Nanobody edits against aspartate 1-decarboxylase

A site that mixes charged side chains, exposed backbone and patches of hydrocarbon poses a chemical problem: every polar group a binder covers loses water and needs a suitable partner in return. Here the target was bacterial aspartate 1-decarboxylase and the binder a nanobody. All structures and effects described were computed, not measured.

Target sequence: MFRTMLKSKIHRATVTQADLHYVGSVTVDEDLLDAADLLPGEQVAIVDITNGARLETYVIPGRRGSGVIGINGAAAHLVHPGDLVILISYGQMDDAEARAYRPKVVHVDADNKIVELTADPTTAAPGTAGAPVPNPLAATPA

Starting nanobody: EVQLVESGGGVVQPGGSLRLSCVASRISVSGRYMAWYRQTPGNQRDWLATILKGDRTQYADSVKGRFTVSRDNAKNTVYLQMNSLRPEDTALYYCRDLDDGYWGQGTLVTVSS

The two are predicted to dock like this:
């Protein structure tokens, strides 16, 4: 049996640019792609925390170390520079892999610098700007 | 069990330098994302610097140009070189393994005016 599982996310990143006239995609600093285990062309979901928009697109590499999160194409109607977003990737995993897999959750600061990696998608990283309040209804981690 | 042990803290005059060390056991620092934080009383821990898998480095604006993170894989140690220290750098300094979330115990740095 195969399951669609959270593979990785880049949590509460700041959108740095948006351009309606570029080919539809999201440009992501290669340091963030590496930390989130994202390949060029890989599908991601984008959730805009600032305004509630949700969309799907694919990643293209941005200049390494730039902090770029660039929203390209029609998605720029929904997602704007300065917005906080979550980039989410999923993987197809067999049952054994799914039970053992530890997702990669990349936490960043306001300049999209990597300040935390976790395997727990519910844990807020210490010291990050705009960090979410922990979910009080979530199960206590083992 | 995994341990991160910071050392090298102490009292230093403004403008001075210190090098902090973080010795890891039961994990290898090689190929890991490692970071330094600091904490003043009554405040959250502030991120300072991360060393990435390819030994690329990222710094908070407050320390960029003054602090340098590095590692010595043979000694299983991460360093924070702190130059041009200021009284506002007085804090408890923590090493962290970002891959698994382990923290060290902290080492105190006091910059006296």
């Amino acid at each position: 049996m195969f399951r669609t599982m959270l593979k990785s996310k880049i949590h509460r990143a700041t959108v740095t640019q948006a351009d309606l006239h570029y080919v539809g995609s999201v440009t992501v600093d290669e340091d963030l792609l590496d930390a989130a285990d994202l390949l060029p062309g890989e599908q991601v979901a984008i959730v805009d925390i600032t305004n509630g928009a949700r969309l799907e697109t694919y990643v293209i590499p941005g200049r390494r170390g730039s902090g770029v999160i660039g929203i390209n194409g029609a998605a720029a109607h929904l997602v704007h520079p300065g917005d906080l977003v979550i980039l989410i990737s999923y993987g197809q995993m067999d049952d054994a892999e799914a039970r053992a897999y530890r997702p990669k959750v990349v936490h960043v600061d306001a300049d999209n610098k990597i300040v935390e990696l976790t395997a727990d998608p519910t844990t807020a990283a210490p010291g990050t700007a705009g960090a979410p309040v922990p979910n009080p209804l979530a199960a206590t981690p083992a | 069990e995994v341990q991160l042990v910071e050392s090298g803290g102490g009292v230093v005059q403004p403008g001075g330098s210190l090098r902090l060390s973080c010795v890891a056991s039961r994990i290898s620092v090689s190929g890991r994302y490692m970071a330094w934080y600091r904490q003043t009383p009554g405040n959250q821990r502030d991120w300072l610097a991360t060393i990435l898998k390819g030994d690329r480095t990222q710094y908070a604006d407050s320390v960029k140009g003054r602090f340098t993170v590095s590692r010595d894989n043979a000694k299983n140690t991460v360093y924070l070189q702190m130059n041009s220290l200021r009284p506002e750098d007085t804090a408890l300094y923590y090493c962290r393994d970002l891959d698994d979330g382990y923290w060290g115990q902290g080492t105190l740095v006091t910059v006296s005016s």

Numbering ran sequentially along each chain, with no antibody scheme. Each mutant was compared with the parent sequence, the best design up to that point. The starting nanobody had no reliably modelled pose.

1. The short version for p.Asp99Asn, in CDR3: likely no change in binding. The edit removed a negative charge while keeping roughly the same shape. Neither form settled into a dependable pose, and the parent sequence stayed.

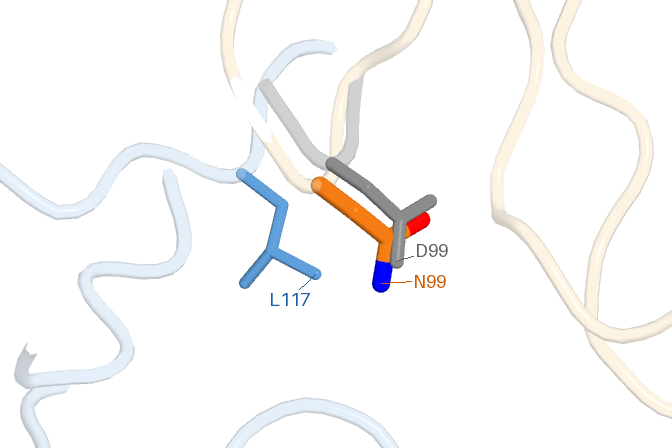
The p.Asp99Asn edit with target Leu117, showing the old side chain in gray, the new one in orange and the target in blue. The close-ups each come from a single predicted structure, whose polar contacts are dashed; the description keeps to bonds found in a majority of the models.

2. With p.Tyr33Asn, in CDR1, the parent sequence was predicted to remain the better binder. Trading a broad aromatic ring for a small amide may have cost packing surface, but both placements were too uncertain to tell.

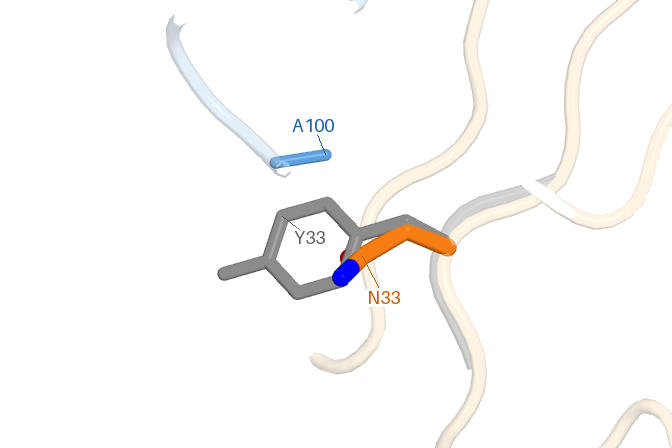
The p.Tyr33Asn edit with target Ala100, the old binder laid onto the new pose.

3. Given p.Arg56Ile, in CDR2, the model expected diminished binding. A long, positively charged side chain became a branched hydrocarbon. The charge may have been useful, though there were no trustworthy contacts to confirm it. Arg56 stayed.

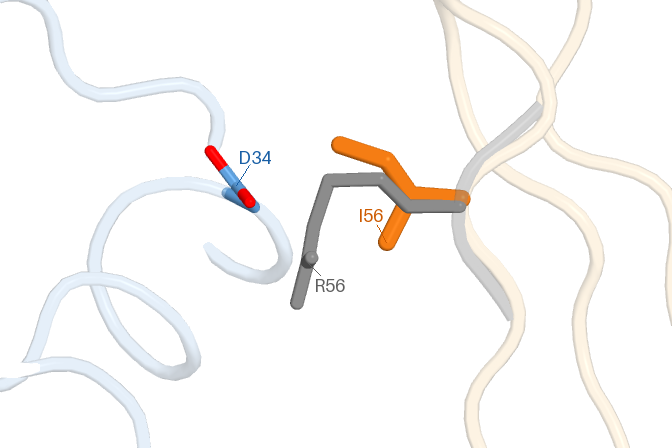
The p.Arg56Ile edit with target Asp34, the old binder laid onto the new pose.

4. The CDR3 edit p.Asp100Asn was expected to leave binding about as it was. The neutral amide found no consistent partner on the target, and the edit was not kept.

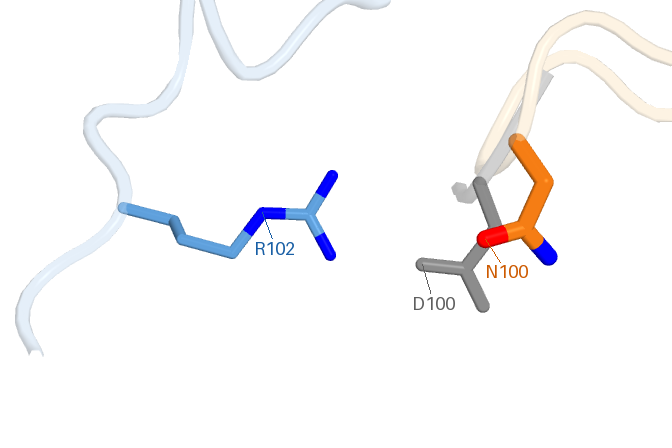
The p.Asp100Asn edit with target Arg102.

5. For p.Asp100Val, the verdict was likely worse binding. The pose remained unresolved. Since asparagine had been tolerated here, the loss of polarity or the added branching seemed a likelier cause than the loss of charge alone. Asp100 stayed.

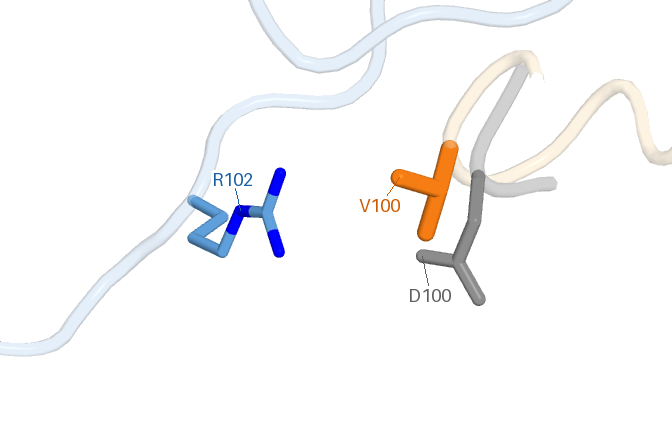
The p.Asp100Val edit with target Arg102.

6. Against p.Gln58Asp, in CDR2, the parent sequence held its place as the better predicted binder. The edit shortened the side chain and replaced an amide that can donate hydrogen bonds with a negative charge. With neither design firmly placed, contacts offered no explanation.

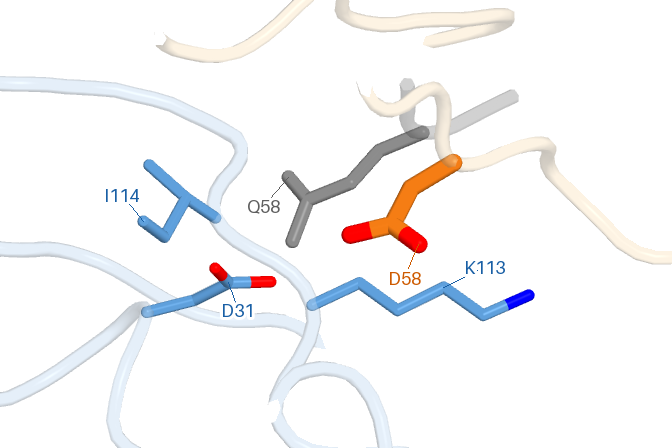
The p.Gln58Asp edit with target Asp31, Lys113 and Ile114.

7. Given p.Asp99Val, the model expected improved binding. A credible pose emerged, with Val99 grazing target Leu117 and Ala119. Asparagine had not helped here, so I inferred that a nonpolar side chain suited these hydrocarbon neighbours, although the contacts were light. This mutant became the parent sequence.

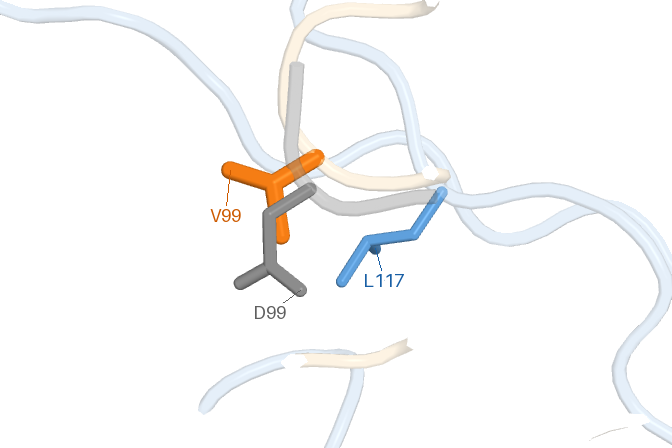
The p.Asp99Val edit with target Leu117.

8. In CDR2, p.Gly54Asn was expected to improve binding. Glycine had made no lasting contact, whereas Asn54 just reached target Asp31, Asp34 and Arg64. An amide, being both donor and acceptor, plausibly suited this patch of mixed charge. The edit was carried forward, although binder Leu98 lost its packing against target Leu117.

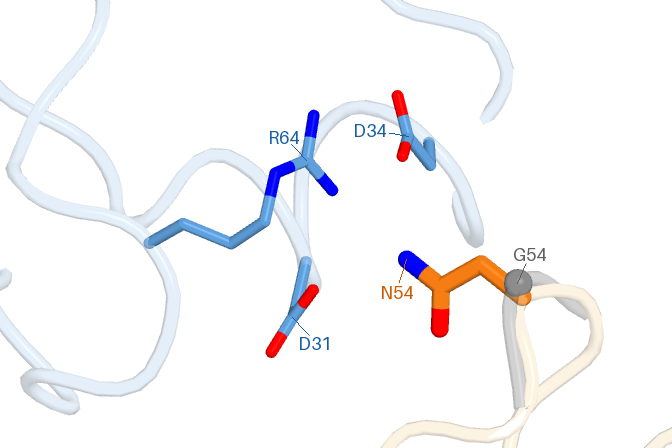
The p.Gly54Asn edit with target Asp31, Asp34 and Arg64.

9. The short version for p.Arg96Gln, in CDR3: likely worse binding. Arg96 had formed a salt bridge with target Glu116 and rested against target Pro126. The shorter, neutral glutamine maintained neither contact, which probably explained the decline. Arg96 stayed.

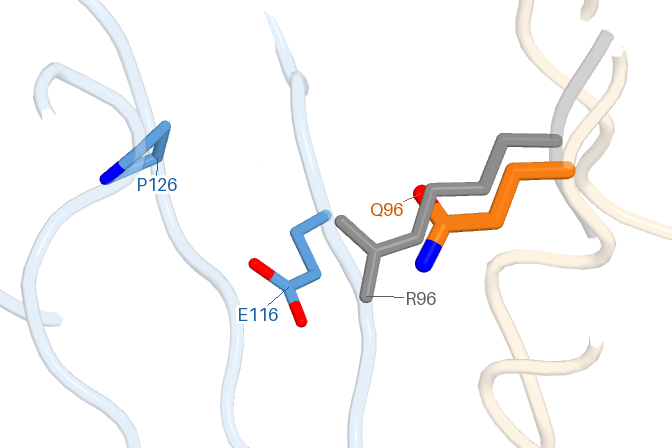
The p.Arg96Gln edit with target Glu116 and Pro126.

10. With p.Leu98Lys, also in CDR3, the parent sequence was predicted to be by far the better binder. Leu98 had lain against target Val115 and Glu116, its backbone hydrogen-bonded to that of target Leu117. With lysine, the pose became unreliable. A long, charged side chain presumably fitted poorly so close to the strand, even with a glutamate nearby.

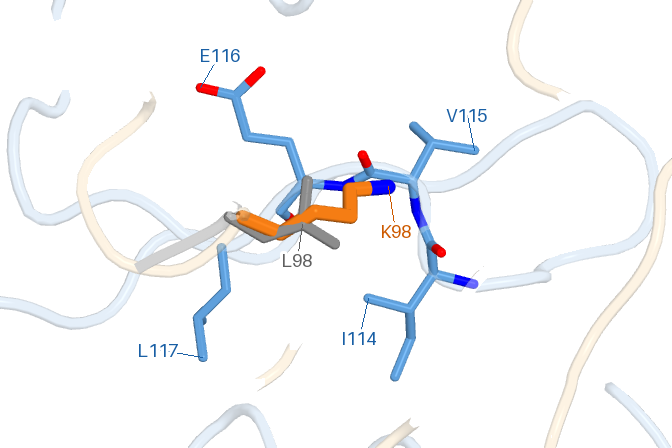
The p.Leu98Lys mutant laid onto the earlier pose, with target Ile114, Val115, Glu116 and Leu117.

11. Given p.Arg96Glu, the model expected diminished binding. The salt bridge to target Glu116 gave way to two negative charges close together, and binder Trp103 lost its contact with target Pro126. Together with the glutamine mutant, this suggested that positive charge was useful here in this pose. The edit was dropped.

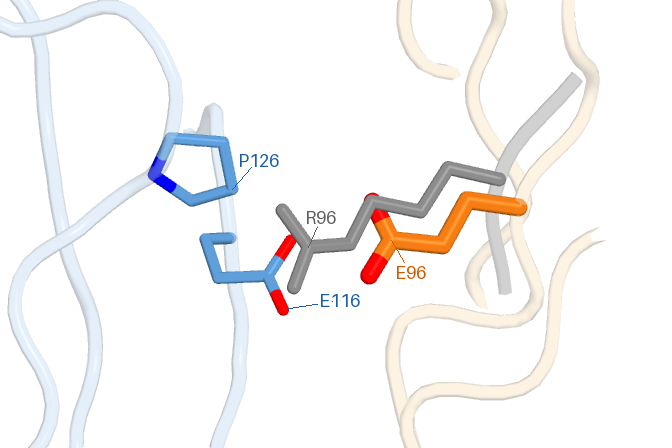
The p.Arg96Glu edit with target Glu116 and Pro126.

12. The edit p.Leu98Thr was expected to strengthen binding. Threonine gave up leucine's packing on target Val115, stayed against Glu116, and hydrogen-bonded to the backbone of Leu117. Binder Tyr33 gained packing on target Ile114, binder Thr50 gained a hydrogen bond to the target Val115 backbone, and binder Tyr37 switched from that backbone to Glu116. The smaller side chain may have let its neighbours seat better. This mutant became the parent sequence.

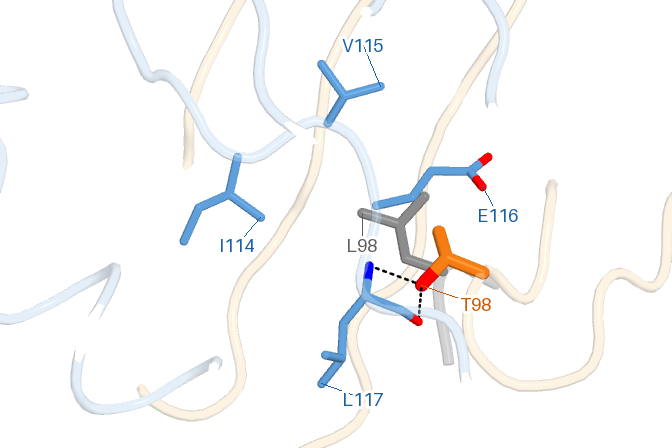
The p.Leu98Thr edit with target Ile114, Val115, Glu116 and Leu117.

13. For p.Gln58Ile, the verdict was likely much worse binding. Gln58 had packed against target Lys113 and Ile114 and hydrogen-bonded to the Ile114 backbone. Isoleucine's side chain could not make that bond, and the mutant had no dependable pose. Aspartate had also fared worse, so glutamine's reach and donor group probably both mattered. Gln58 stayed.

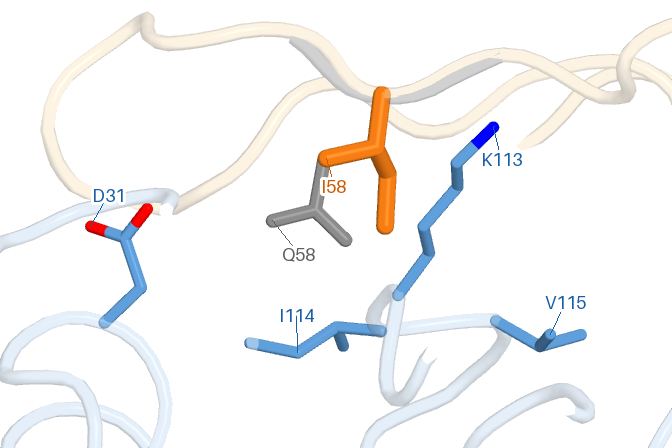
The p.Gln58Ile mutant laid onto the earlier pose, with target Asp31, Lys113, Ile114 and Val115.

14. Against p.Leu52Arg, in CDR2, the parent sequence remained the better predicted binder by a wide margin. Arginine kept leucine's packing on target Asp31 and Ile114 and even added a salt bridge to Asp31. However, binder Tyr33 lost contact with target Ala35 and Ile114, as did binder Trp47 with target Lys113. Accommodating the longer side chain apparently cost more than the ion pair returned.

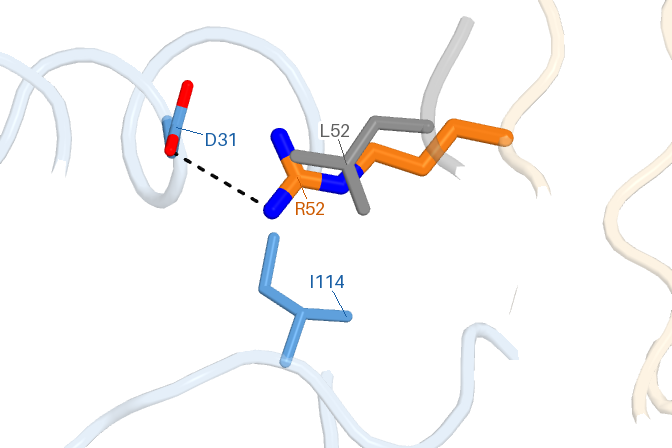
The p.Leu52Arg edit with target Asp31 and Ile114.

15. Given p.Thr50Lys, in CDR2, the model expected sharply diminished binding. Thr50 had hydrogen-bonded to the backbone of target Ile114 and Val115 while packing on Val115. Lysine left the pose uncertain, probably because it was too long for a spot where a short hydroxyl-bearing side chain met the strand. Thr50 stayed.

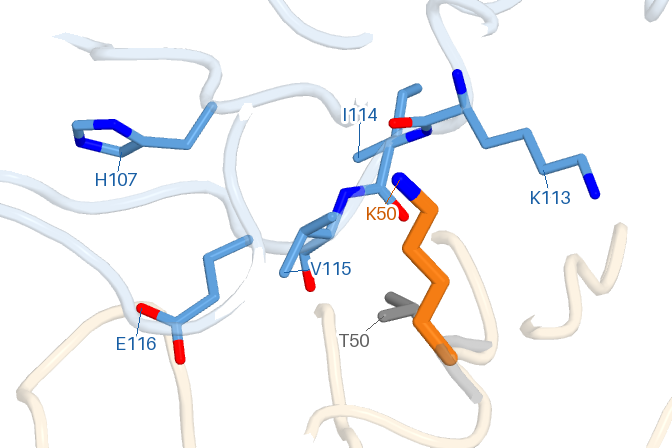
The p.Thr50Lys mutant laid onto the earlier pose, with target His107, Lys113, Ile114, Val115 and Glu116.

16. The edit p.Thr98Asn was expected to weaken binding greatly. Asn98 still packed on target Glu116 and made hydrogen bonds to the backbone of target Val115 and Leu117. Yet the contacts that binder Tyr33, Tyr37 and Thr50 had gained with threonine all disappeared. Being small and polar was apparently not enough, and threonine's particular shape seemed to matter. Thr98 stayed.

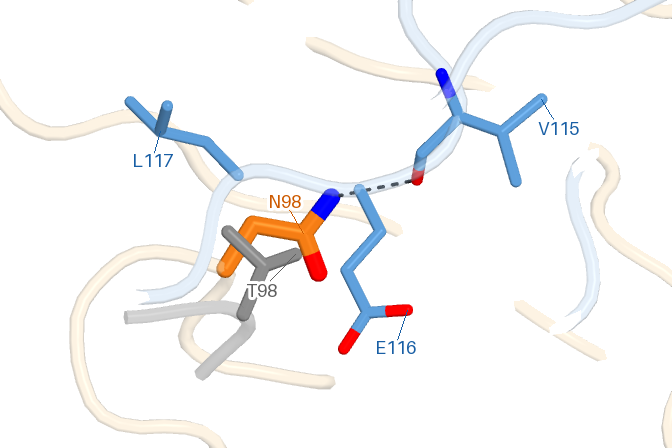
The p.Thr98Asn edit with target Val115, Glu116 and Leu117.

17. The short version for p.Ala35Ile, in CDR1: likely better binding. Alanine had only brushed target Val115, whereas isoleucine packed against Glu116, and the pose shifted. New hydrogen bonds linked binder Tyr33 to the backbone of target Ala35, binder Tyr37 to the backbone of target Val115, and binder Asn54 to target Asp31. Tyr33 left target Ile114, and Tyr37 left target Glu116 and Pro126. The larger side chain may have filled spare room, though its own contribution could not be separated from the shift. The edit was kept.

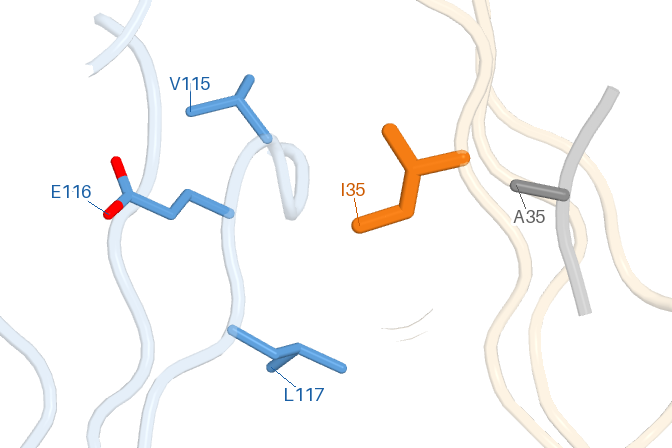
The p.Ala35Ile edit with target Val115, Glu116 and Leu117.

That mutant was the best overall, combining p.Ala35Ile, p.Gly54Asn, p.Leu98Thr and p.Asp99Val. It had a confidently modelled interface and was predicted to bind far better than the starting nanobody.

Final nanobody: EVQLVESGGGVVQPGGSLRLSCVASRISVSGRYMIWYRQTPGNQRDWLATILKNDRTQYADSVKGRFTVSRDNAKNTVYLQMNSLRPEDTALYYCRDTVDGYWGQGTLVTVSS

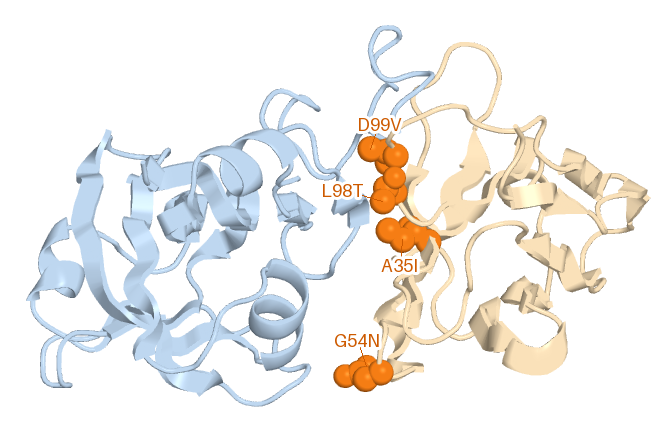
The whole final complex, with the target in pale blue, the binder in pale orange and the side chains that differ from the start as orange spheres.

Above all, the predictions favored a close fit along target Lys113 to Ala119. The binder's Thr50, Gln58 and Tyr37 supplied uncharged hydrogen-bonding groups to the backbone there, while its Val99 paired backbone to backbone with target Leu117. Packing came from nonpolar binder residues, with Ile35 and Val99 on target Glu116 and the untested Trp47 on target Lys113 and Val115.

Beside that stretch, the predictions favored an aromatic Tyr33 against target Ala35 and Leu117, and Leu52, the Asn54 amide and a positive Arg56 around target Asp31. The binder's Asp100 formed a salt bridge with target Arg102, as did its untested Asp61 with target Lys113. Threonine at binder position 98 and arginine at 96 were preferred when tested, although neither was among the final pose's main contacts.

The predictions disfavored long, positive side chains at binder positions 50, 52 and 98, asparagine at 98, an acid at 96 facing target Glu116, and either replacement for Gln58. A new salt bridge or hydrogen bond was a poor trade when it came with the loss of neighbouring contacts.